# Fitting a minibinder to ACP phosphodiesterase

This site on a gammaproteobacterial ACP phosphodiesterase poses a problem of mixed chemistry. Arginines and aspartates lie among nonpolar side chains and exposed loop backbone, so a binder must reconcile charge, shape and hydrogen bonding across one surface.

Target sequence: MNYLAHAFLGFDDAEWVAGQLAGDFVKGRNLSAYPHAIRQGIRMHRQLDAWADSHPIFRRSCQRLSPERRRVAGILVDLAYDHCLACQWSHYCHTDLLGYADFVYQTLAMHAPNLPPTMQTFIQRSAEIRLLERYQHPSALARAIDVIDARMSKRGLFAGALDDVMQNLPALSHDFAEFFPHAIRHMAGLAPQPGSVRIYGDHNAVLPKTEVFLR

Starting binder, 91 residues: MEPETEEEALEEIRRYAENIDENGLELRRAFKRLFDVLDDVSAEEFVERVREAIGGPDEDLDEMAAIRADQPEIFEAEVDEEAYEARLRER

This is the structural model for those sequences.
């Protein structure tokens, strides 16, 4: 899972959302430097990643990609699933993607003093480029792949990756729609206070499209 | 199941590194688990720990470990969004 999915699966708790996004920046088991709710969010991030990477649907999505890209298939499916989430956003949240992204950018800015030093550039840059809502555009996948490829000393692991993802996108979108309701239920059951879990912006009892997928 | 120690995560890396192409998801999980248990290490130290576990340099595993260790910085590079969108629309 990538940034948009991790943020969403922090539910309606701003510190859980901040912790979910901080998980990629935090090494080690010693989380004592972080406020309690942010620590919970970091643990939720790690639990989601471990669960998702072992899930049969996630493995099926990776197997759709060409054999040449098997070594990076998990990275590519993470990016593709954030694209799918952004495109299918109204199925999961009645607050629109722009409004949700604003909530996330404000949350990260507010909690920045309590987030890792290595995350500070990400906090600023993600807001500047509007990273989260740009996931609805295929160019966000192209951008992410080019960024990864530019940092590698050996080229070739991502050769043809964008075309491979885009050719398989209808199938990957179907996999995501089957997968993400399981991810929502799994993470809601693991939340530190399971009886208090709410989808962000749900001031009404039910999001009509989200309930269908939560089944 | 998460490893309790660095050595448990390194044992997973050793086991799955014998066939990267078939074990890509397992290696990805093992790198994340190592990242989650290694306190106070740099990205370079993380890559060195992986290299030690697999018994020597492997260029592809080094790159995969470096991606895990530096993943947050990956999204900072500049990209021409309009050019990419135009290219994707071409037939």
């Amino acid at each position: 899972m990538n940034y948009l999915a991790h943020a969403f699966l922090g539910f309606d708790d701003a510190e859980w959302v901040a912790g979910q996004l901080a998980g990629d920046f935090v090494k080690g088991r010693n989380l004592s430097a972080y406020p309690h709710a942010i620590r919970q969010g970091i643990r939720m991030h790690r639990q989601l990643d471990a669960w998702a990477d072992s899930h049969p649907i996630f493995r099926r999505s990776c197997q759709r990609l060409s054999p040449e890209r098997r070594r990076v298939a998990g990275i590519l499916v993470d990016l593709a699933y954030d694209h799918c989430l952004a495109c299918q956003w109204s199925h999961y949240c009645h607050t629109d993607l722009l409004g949700y992204a604003d909530f996330v950018y404000q949350t990260l800015a507010m909690h920045a003093p309590n987030l890792p030093p290595t995350m500070q550039t990400f906090i600023q840059r993600s807001a500047e480029i509007r990273l989260l809502e740009r996931y609805q555009h295929p160019s966000a996948l192209a951008r992410a792949i080019d960024v990864i490829d530019a940092r590698m000393s050996k080229r070739g692991l991502f050769a043809g990756a964008l075309d491979d993802v885009m050719q398989n996108l209808p199938a990957l979108s179907h996999d995501f729609a089957e997968f993400f309701p399981h991810a929502i239920r799994h993470m809601a059951g693991l939340a530190p206070q399971p009886g208090s879990v709410r989808i962000y912006g749900d001031h009404n009892a039910v999001l009509p499209k989200t309930e269908v997928f939560l089944r | 199941m998460e490893p309790e120690t660095e050595e448990e995560a390194l044992e997973e890396i050793r086991r799955y590194a014998e066939n990267i192409d078939e074990n890509g998801l397992e290696l990805r999980r093992a790198f994340k688990r190592l990242f989650d248990v290694l306190d106070d290490v740099s990205a370079e130290e993380f890559v060195e720990r992986v290299r030690e576990a697999i018994g020597g340099p492997d260029e592809d595993l080094d790159e995969m470990a470096a991606i895990r260790a530096d993943q947050p910085e990956i999204f900072e590079a500049e990209v021409d969004e309009e050019a990419y969108e135009a290219r994707l629309r071409e037939r």

All structures and effects on binding here are computed judgments of a modelled interface, not measurements. Each step edits the incumbent, the best design so far, and is compared with it.

## Helix 2 and the outer contacts

Q: What does Gly24→Tyr do in binder helix 2?

A: It is expected to reduce affinity sharply. Gly24 has no stable contact with the target, and the tyrosine variant cannot be placed reliably. The ring may be hard to accommodate in this design, but no contacts are available to test that idea. The starting design remains the incumbent.

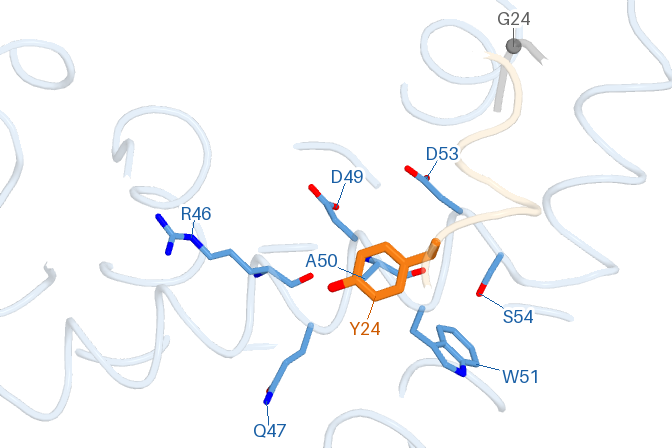
Binder Gly24→Tyr, with the designs superimposed, near target Asp49, Ala50 and Asp53; close-ups show the old side chain in gray, the new in orange and target residues in blue. In every panel, a dashed line is a polar contact in that particular model; only those that persist from model to model count as bonds in the text.

Q: How do Glu26→Asp in helix 2 and Leu88→Ile in helix 5 fare together?

A: The pair is expected to reduce affinity and is dropped. Asp26 keeps the salt bridge to target Arg59, but Ile88 gives up leucine's contact with target Pro138, and binder Ile67 loses target Ile148. Poorer packing is a plausible cause, though neither edit is tested alone.

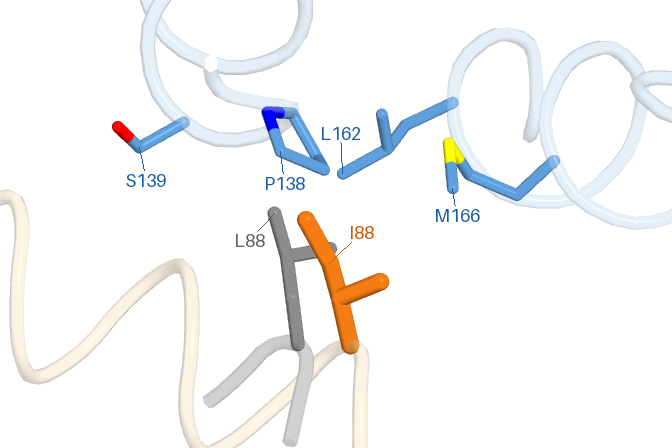
Binder Leu88→Ile near target Pro138 and Ser139.

Q: What follows from Val37→Tyr in helix 2?

A: Lower affinity is predicted, so valine stays. Both side chains rest against target Arg29, but with tyrosine, binder Asp39 loses its hydrogen bond to that arginine's backbone. The ring may disturb the neighboring loop without finding a new partner.

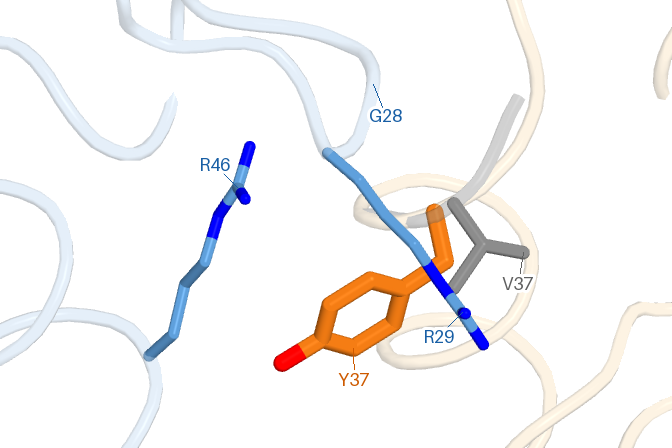
Binder Val37→Tyr beside target Gly28, Arg29 and Arg46.

Q: What is the effect of Arg29→Tyr, also in helix 2?

A: This edit is expected to reduce affinity and is not kept. Tyrosine retains arginine's contact with target Asp53 and reaches target Phe58. However, binder Leu25 loses Phe58, binder Arg28 loses its hydrogen bond to target Gly74, and binder Lys32 loses its salt bridge to Asp53. New salt bridges from binder Glu59 and Asp60 to target Arg155 apparently do not compensate.

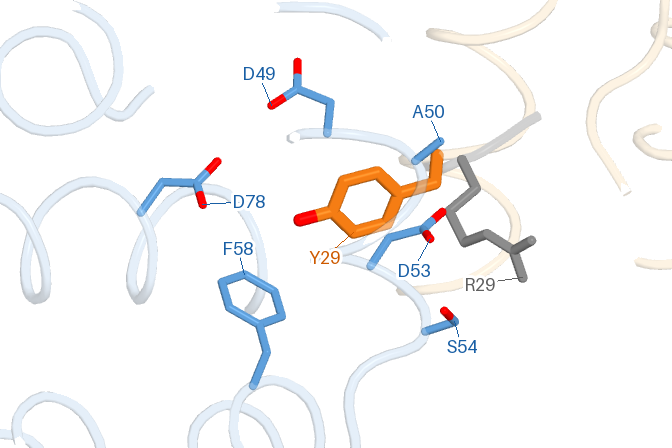
Binder Arg29→Tyr near target Asp53 and Phe58.

Q: What about Leu25→Tyr on the same helix?

A: A large loss of affinity is expected, and leucine stays. Leu25 nestles against target Phe58, Arg59 and Cys62, whereas the variant has no dependable bound arrangement. The patch may lack room for a rigid, hydroxyl-bearing ring.

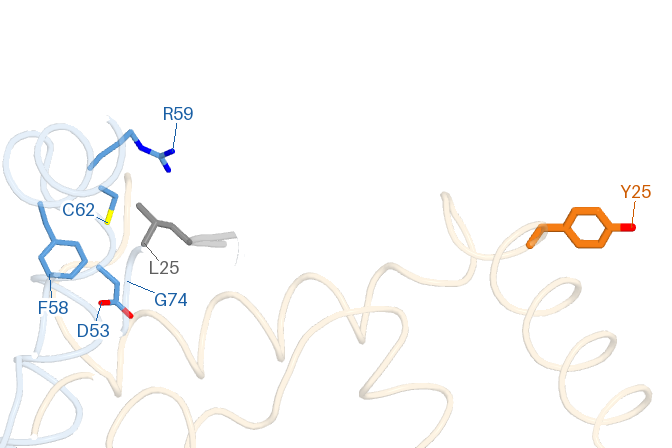
Binder Leu25→Tyr, with the designs superimposed, near target Phe58, Arg59 and Cys62.

## Around target Arg151

Q: How does Glu73→Met in helix 4 compare?

A: It is expected to enhance affinity, and Met73 joins the incumbent. Glu73 forms a salt bridge with target Arg151 and hydrogen-bonds to it through its own backbone. Methionine simply lies against the arginine. Arginine's hydrocarbon stem can partner a nonpolar chain, which may be worth more here than an ion pair competing with water.

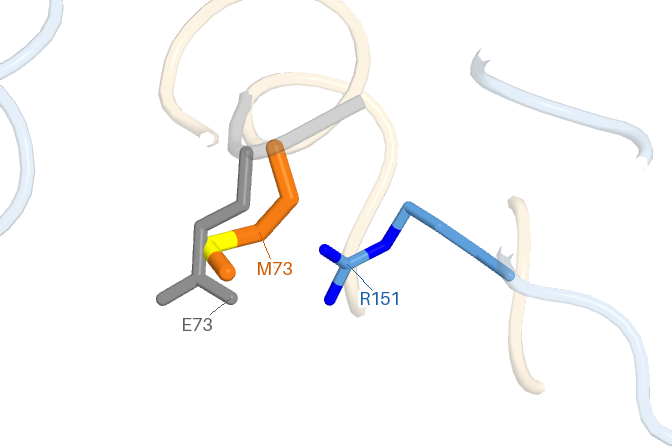
Binder Glu73→Met beside target Arg151.

Q: What does Arg87→His do in helix 5?

A: Predicted affinity rises, and His87 is carried forward. Arg87 has no lasting target contact, while histidine settles against target Arg151, perhaps because a mostly neutral ring avoids repulsion between like charges. Binder Ile74 trades target Ile148 for Arg151. Binder Phe75 gains target Asp24 and Phe25, as binder Pro72 leaves Asp24, so the benefit may be spread across the interface.

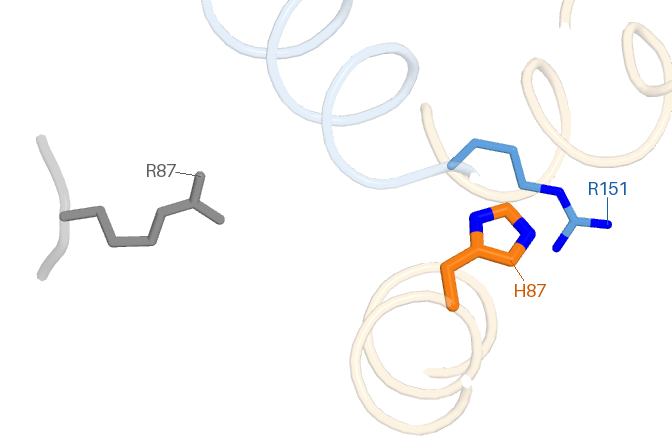
Binder Arg87→His, with the designs superimposed, beside target Arg151.

## Nonpolar contacts and the loop

Q: What happens with Leu25→Met in helix 2?

A: Expected affinity is essentially unchanged, so the incumbent keeps leucine. Methionine preserves the contacts with target Phe58, Arg59 and Cys62 and adds target Asp53. A flexible nonpolar chain seems to fit where tyrosine did not, but the extra contact brings no evident gain.

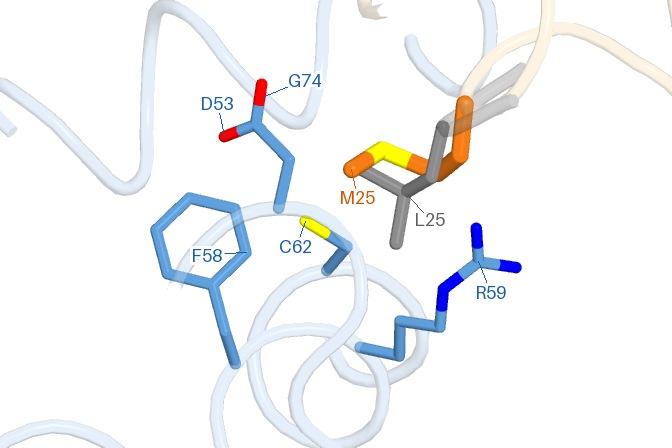
Binder Leu25→Met among target Asp53, Phe58, Arg59 and Cys62.

Q: How does the binder respond to Ile74→Glu in helix 4?

A: The edit is expected to reduce affinity and is discarded. Isoleucine lies against target Arg151, but glutamate instead touches target Ala144 and hydrogen-bonds to target Tyr135. Binder Ile67 and Phe75 lose target Ile148 and Tyr3, respectively, and binder Val41 loses its backbone bond to target Lys27. The new polar interaction probably cannot repay the lost packing.

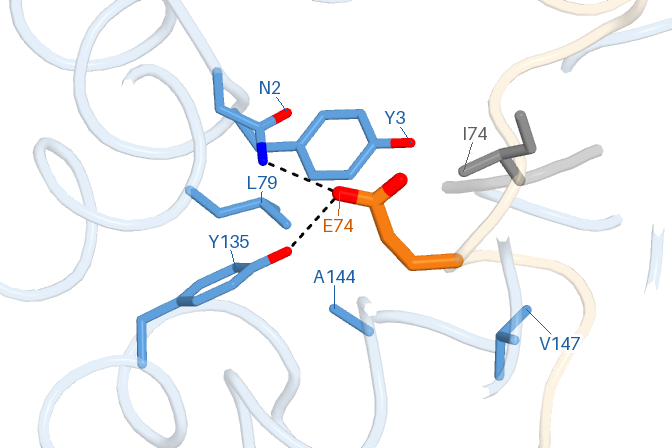
Binder Ile74→Glu, with the designs superimposed, near target Tyr135, Ala144 and Val147.

Q: What comes of Asp39→Arg in the loop after helix 2?

A: Weaker binding is predicted, and aspartate stays. Asp39 touches target Gly28 and hydrogen-bonds to the backbone of target Arg29 and Asn30; arginine only grazes Gly28. A short carboxylate can accept bonds from backbone NH groups, which arginine's side chain cannot, and this may explain the loss. Other contacts shift too, including a new salt bridge from binder Asp58 to target Arg71.

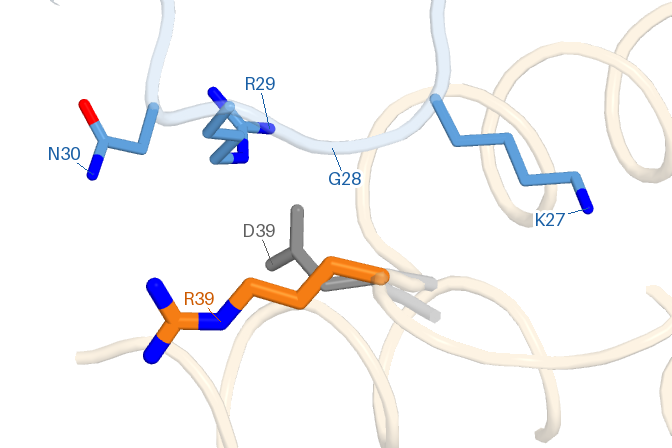
Binder Asp39→Arg beside target Lys27, Gly28, Arg29 and Asn30.

## Along helices 2, 4 and 5

Q: What do Arg28→Leu and Asp36→Tyr do together in helix 2?

A: They are expected to reduce affinity greatly, and neither is kept. In the incumbent, Arg28 forms salt bridges with target Asp53 and Asp78, while Asp36 pairs with target Arg46. The variant yields no trustworthy complex. Removing these complementary charges is a likely cause, but the blame cannot be divided between the edits.

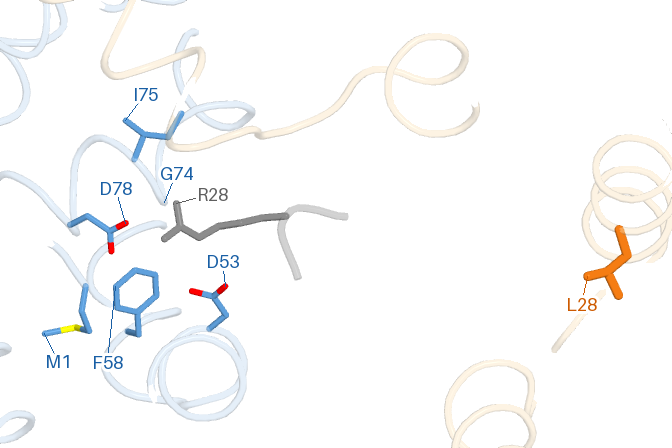
Binder Arg28→Leu, with the designs superimposed, near target Asp53, Gly74 and Asp78.

Q: Where does Tyr84→His in helix 5 leave the design?

A: Predicted affinity stays about level, and tyrosine is retained. Tyr84 leans on target Arg143 and Val147, while the smaller histidine keeps only Val147. Binder Gln71 and Ile74 gain target Asp24 and Ile148, respectively, but binder Asp80 loses its salt bridge to target Arg125. These changes may roughly cancel.

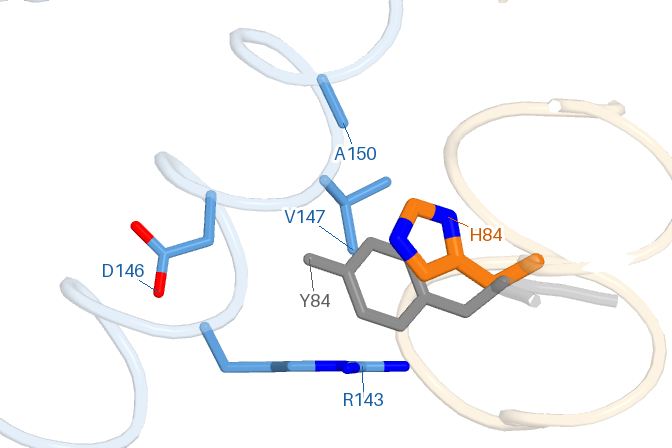
Binder Tyr84→His near target Arg143 and Val147.

Q: How do Val41→Glu in the loop and Met64→Asn in helix 4 fare?

A: A steep fall in affinity is expected, so the incumbent stands. Val41 hydrogen-bonds through its backbone to target Lys27, and Met64 only brushes target Arg71. No convincing bound structure emerges for the variant. Such modest contacts do not explain the result; the two polar replacements might unsettle the binder's own fold.

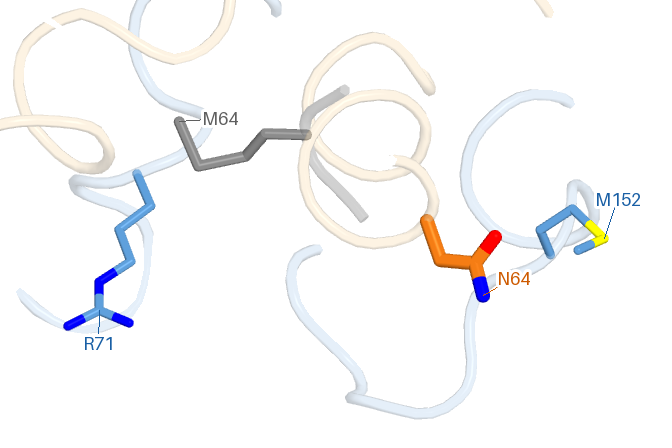
Binder Met64→Asn, with the designs superimposed, near target Arg71 and Met152.

Q: What results from Gly24→Tyr with Arg28→Lys in helix 2?

A: Together they are expected to enhance affinity, and both enter the incumbent. Where glycine had no stable partner, Tyr24 lies against target Cys62, Arg70 and Arg71. Lys28 preserves the salt bridges to target Asp53 and Asp78 and touches target Ile75, though arginine's hydrogen bond to target Gly74 is gone. Binder Lys32 loses its salt bridge to Asp53, and binder Asp39 loses its bonds to the target backbone.

Tyr24 alone was strongly disfavored in the starting design, so its effect seems to depend on context. The smaller lysine may help accommodate it, but Met73 and His87 are also present now, and neither new edit can take sole credit.

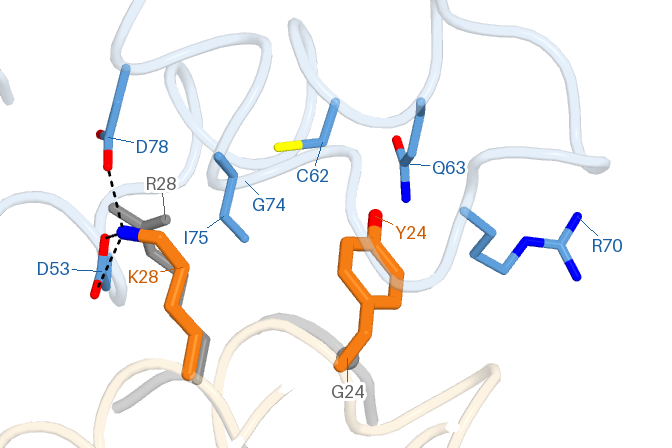
Binder Arg28→Lys and Gly24→Tyr near target Asp53, Cys62, Arg70 and Asp78.

Q: What does Asp70→Ser do in helix 4?

A: Little change in affinity is expected, and aspartate stays. Asp70 forms a salt bridge with target Arg151, which serine scarcely reaches. Binder Leu38, Glu76 and Ala77 gain contacts while binder Leu88 loses one. The ion pair may contribute little, or the rearrangement may offset its loss.

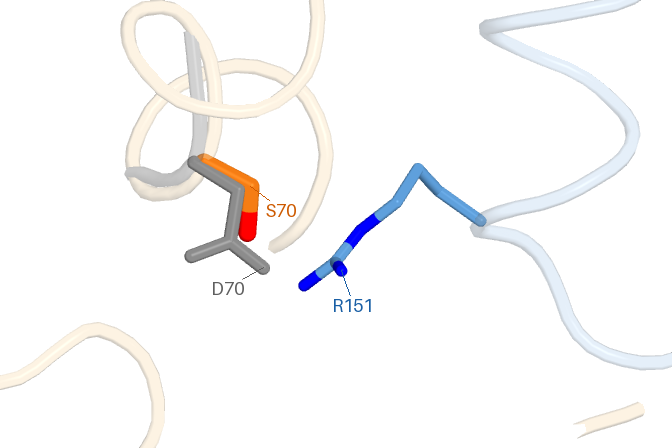
Binder Asp70→Ser beside target Arg151.

## What this target wants

The best design carries Gly24→Tyr, Arg28→Lys, Glu73→Met and Arg87→His. Its interface is modelled with confidence, and its predicted affinity is far above that of the start.

Final binder: MEPETEEEALEEIRRYAENIDENYLELKRAFKRLFDVLDDVSAEEFVERVREAIGGPDEDLDEMAAIRADQPMIFEAEVDEEAYEAHLRER

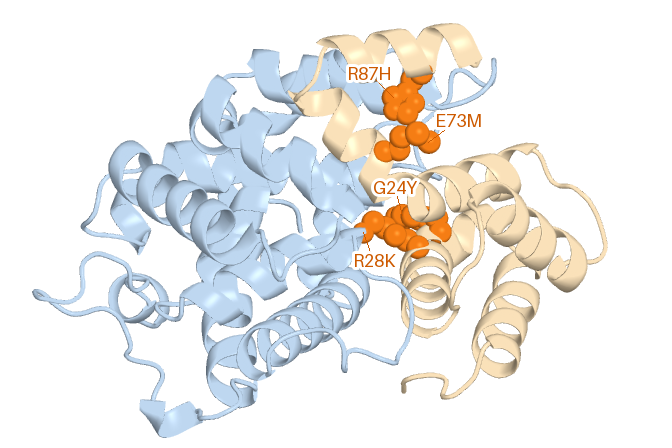
The final complex, with the target in pale blue, the binder in pale orange and side chains that differ from the start as orange spheres.

On binder helix 2, the predictions favor a positive side chain at position 28 facing target Asp53 and Asp78, and they retain Asp36 opposite target Arg46. Position 25 suits leucine or methionine against target Phe58 and Cys62. Tyrosine at 24 is favored only in the later design with Lys28.

On helix 4, binder Ile67 and Phe75 supply nonpolar contacts around target Ile148 and Phe25, though neither was edited. Near target Arg151, the predictions favor isoleucine at binder position 74, methionine at 73 and histidine at 87, although the latter two have no steady target contact in the final model. Opposite charge is not automatically an advantage there.

The predictions argue against tyrosine at binder positions 25, 29 and 37, glutamate at 74 and arginine at 39. They also disfavor removing the charges at 28 and 36 together, or making both 41 and 64 polar.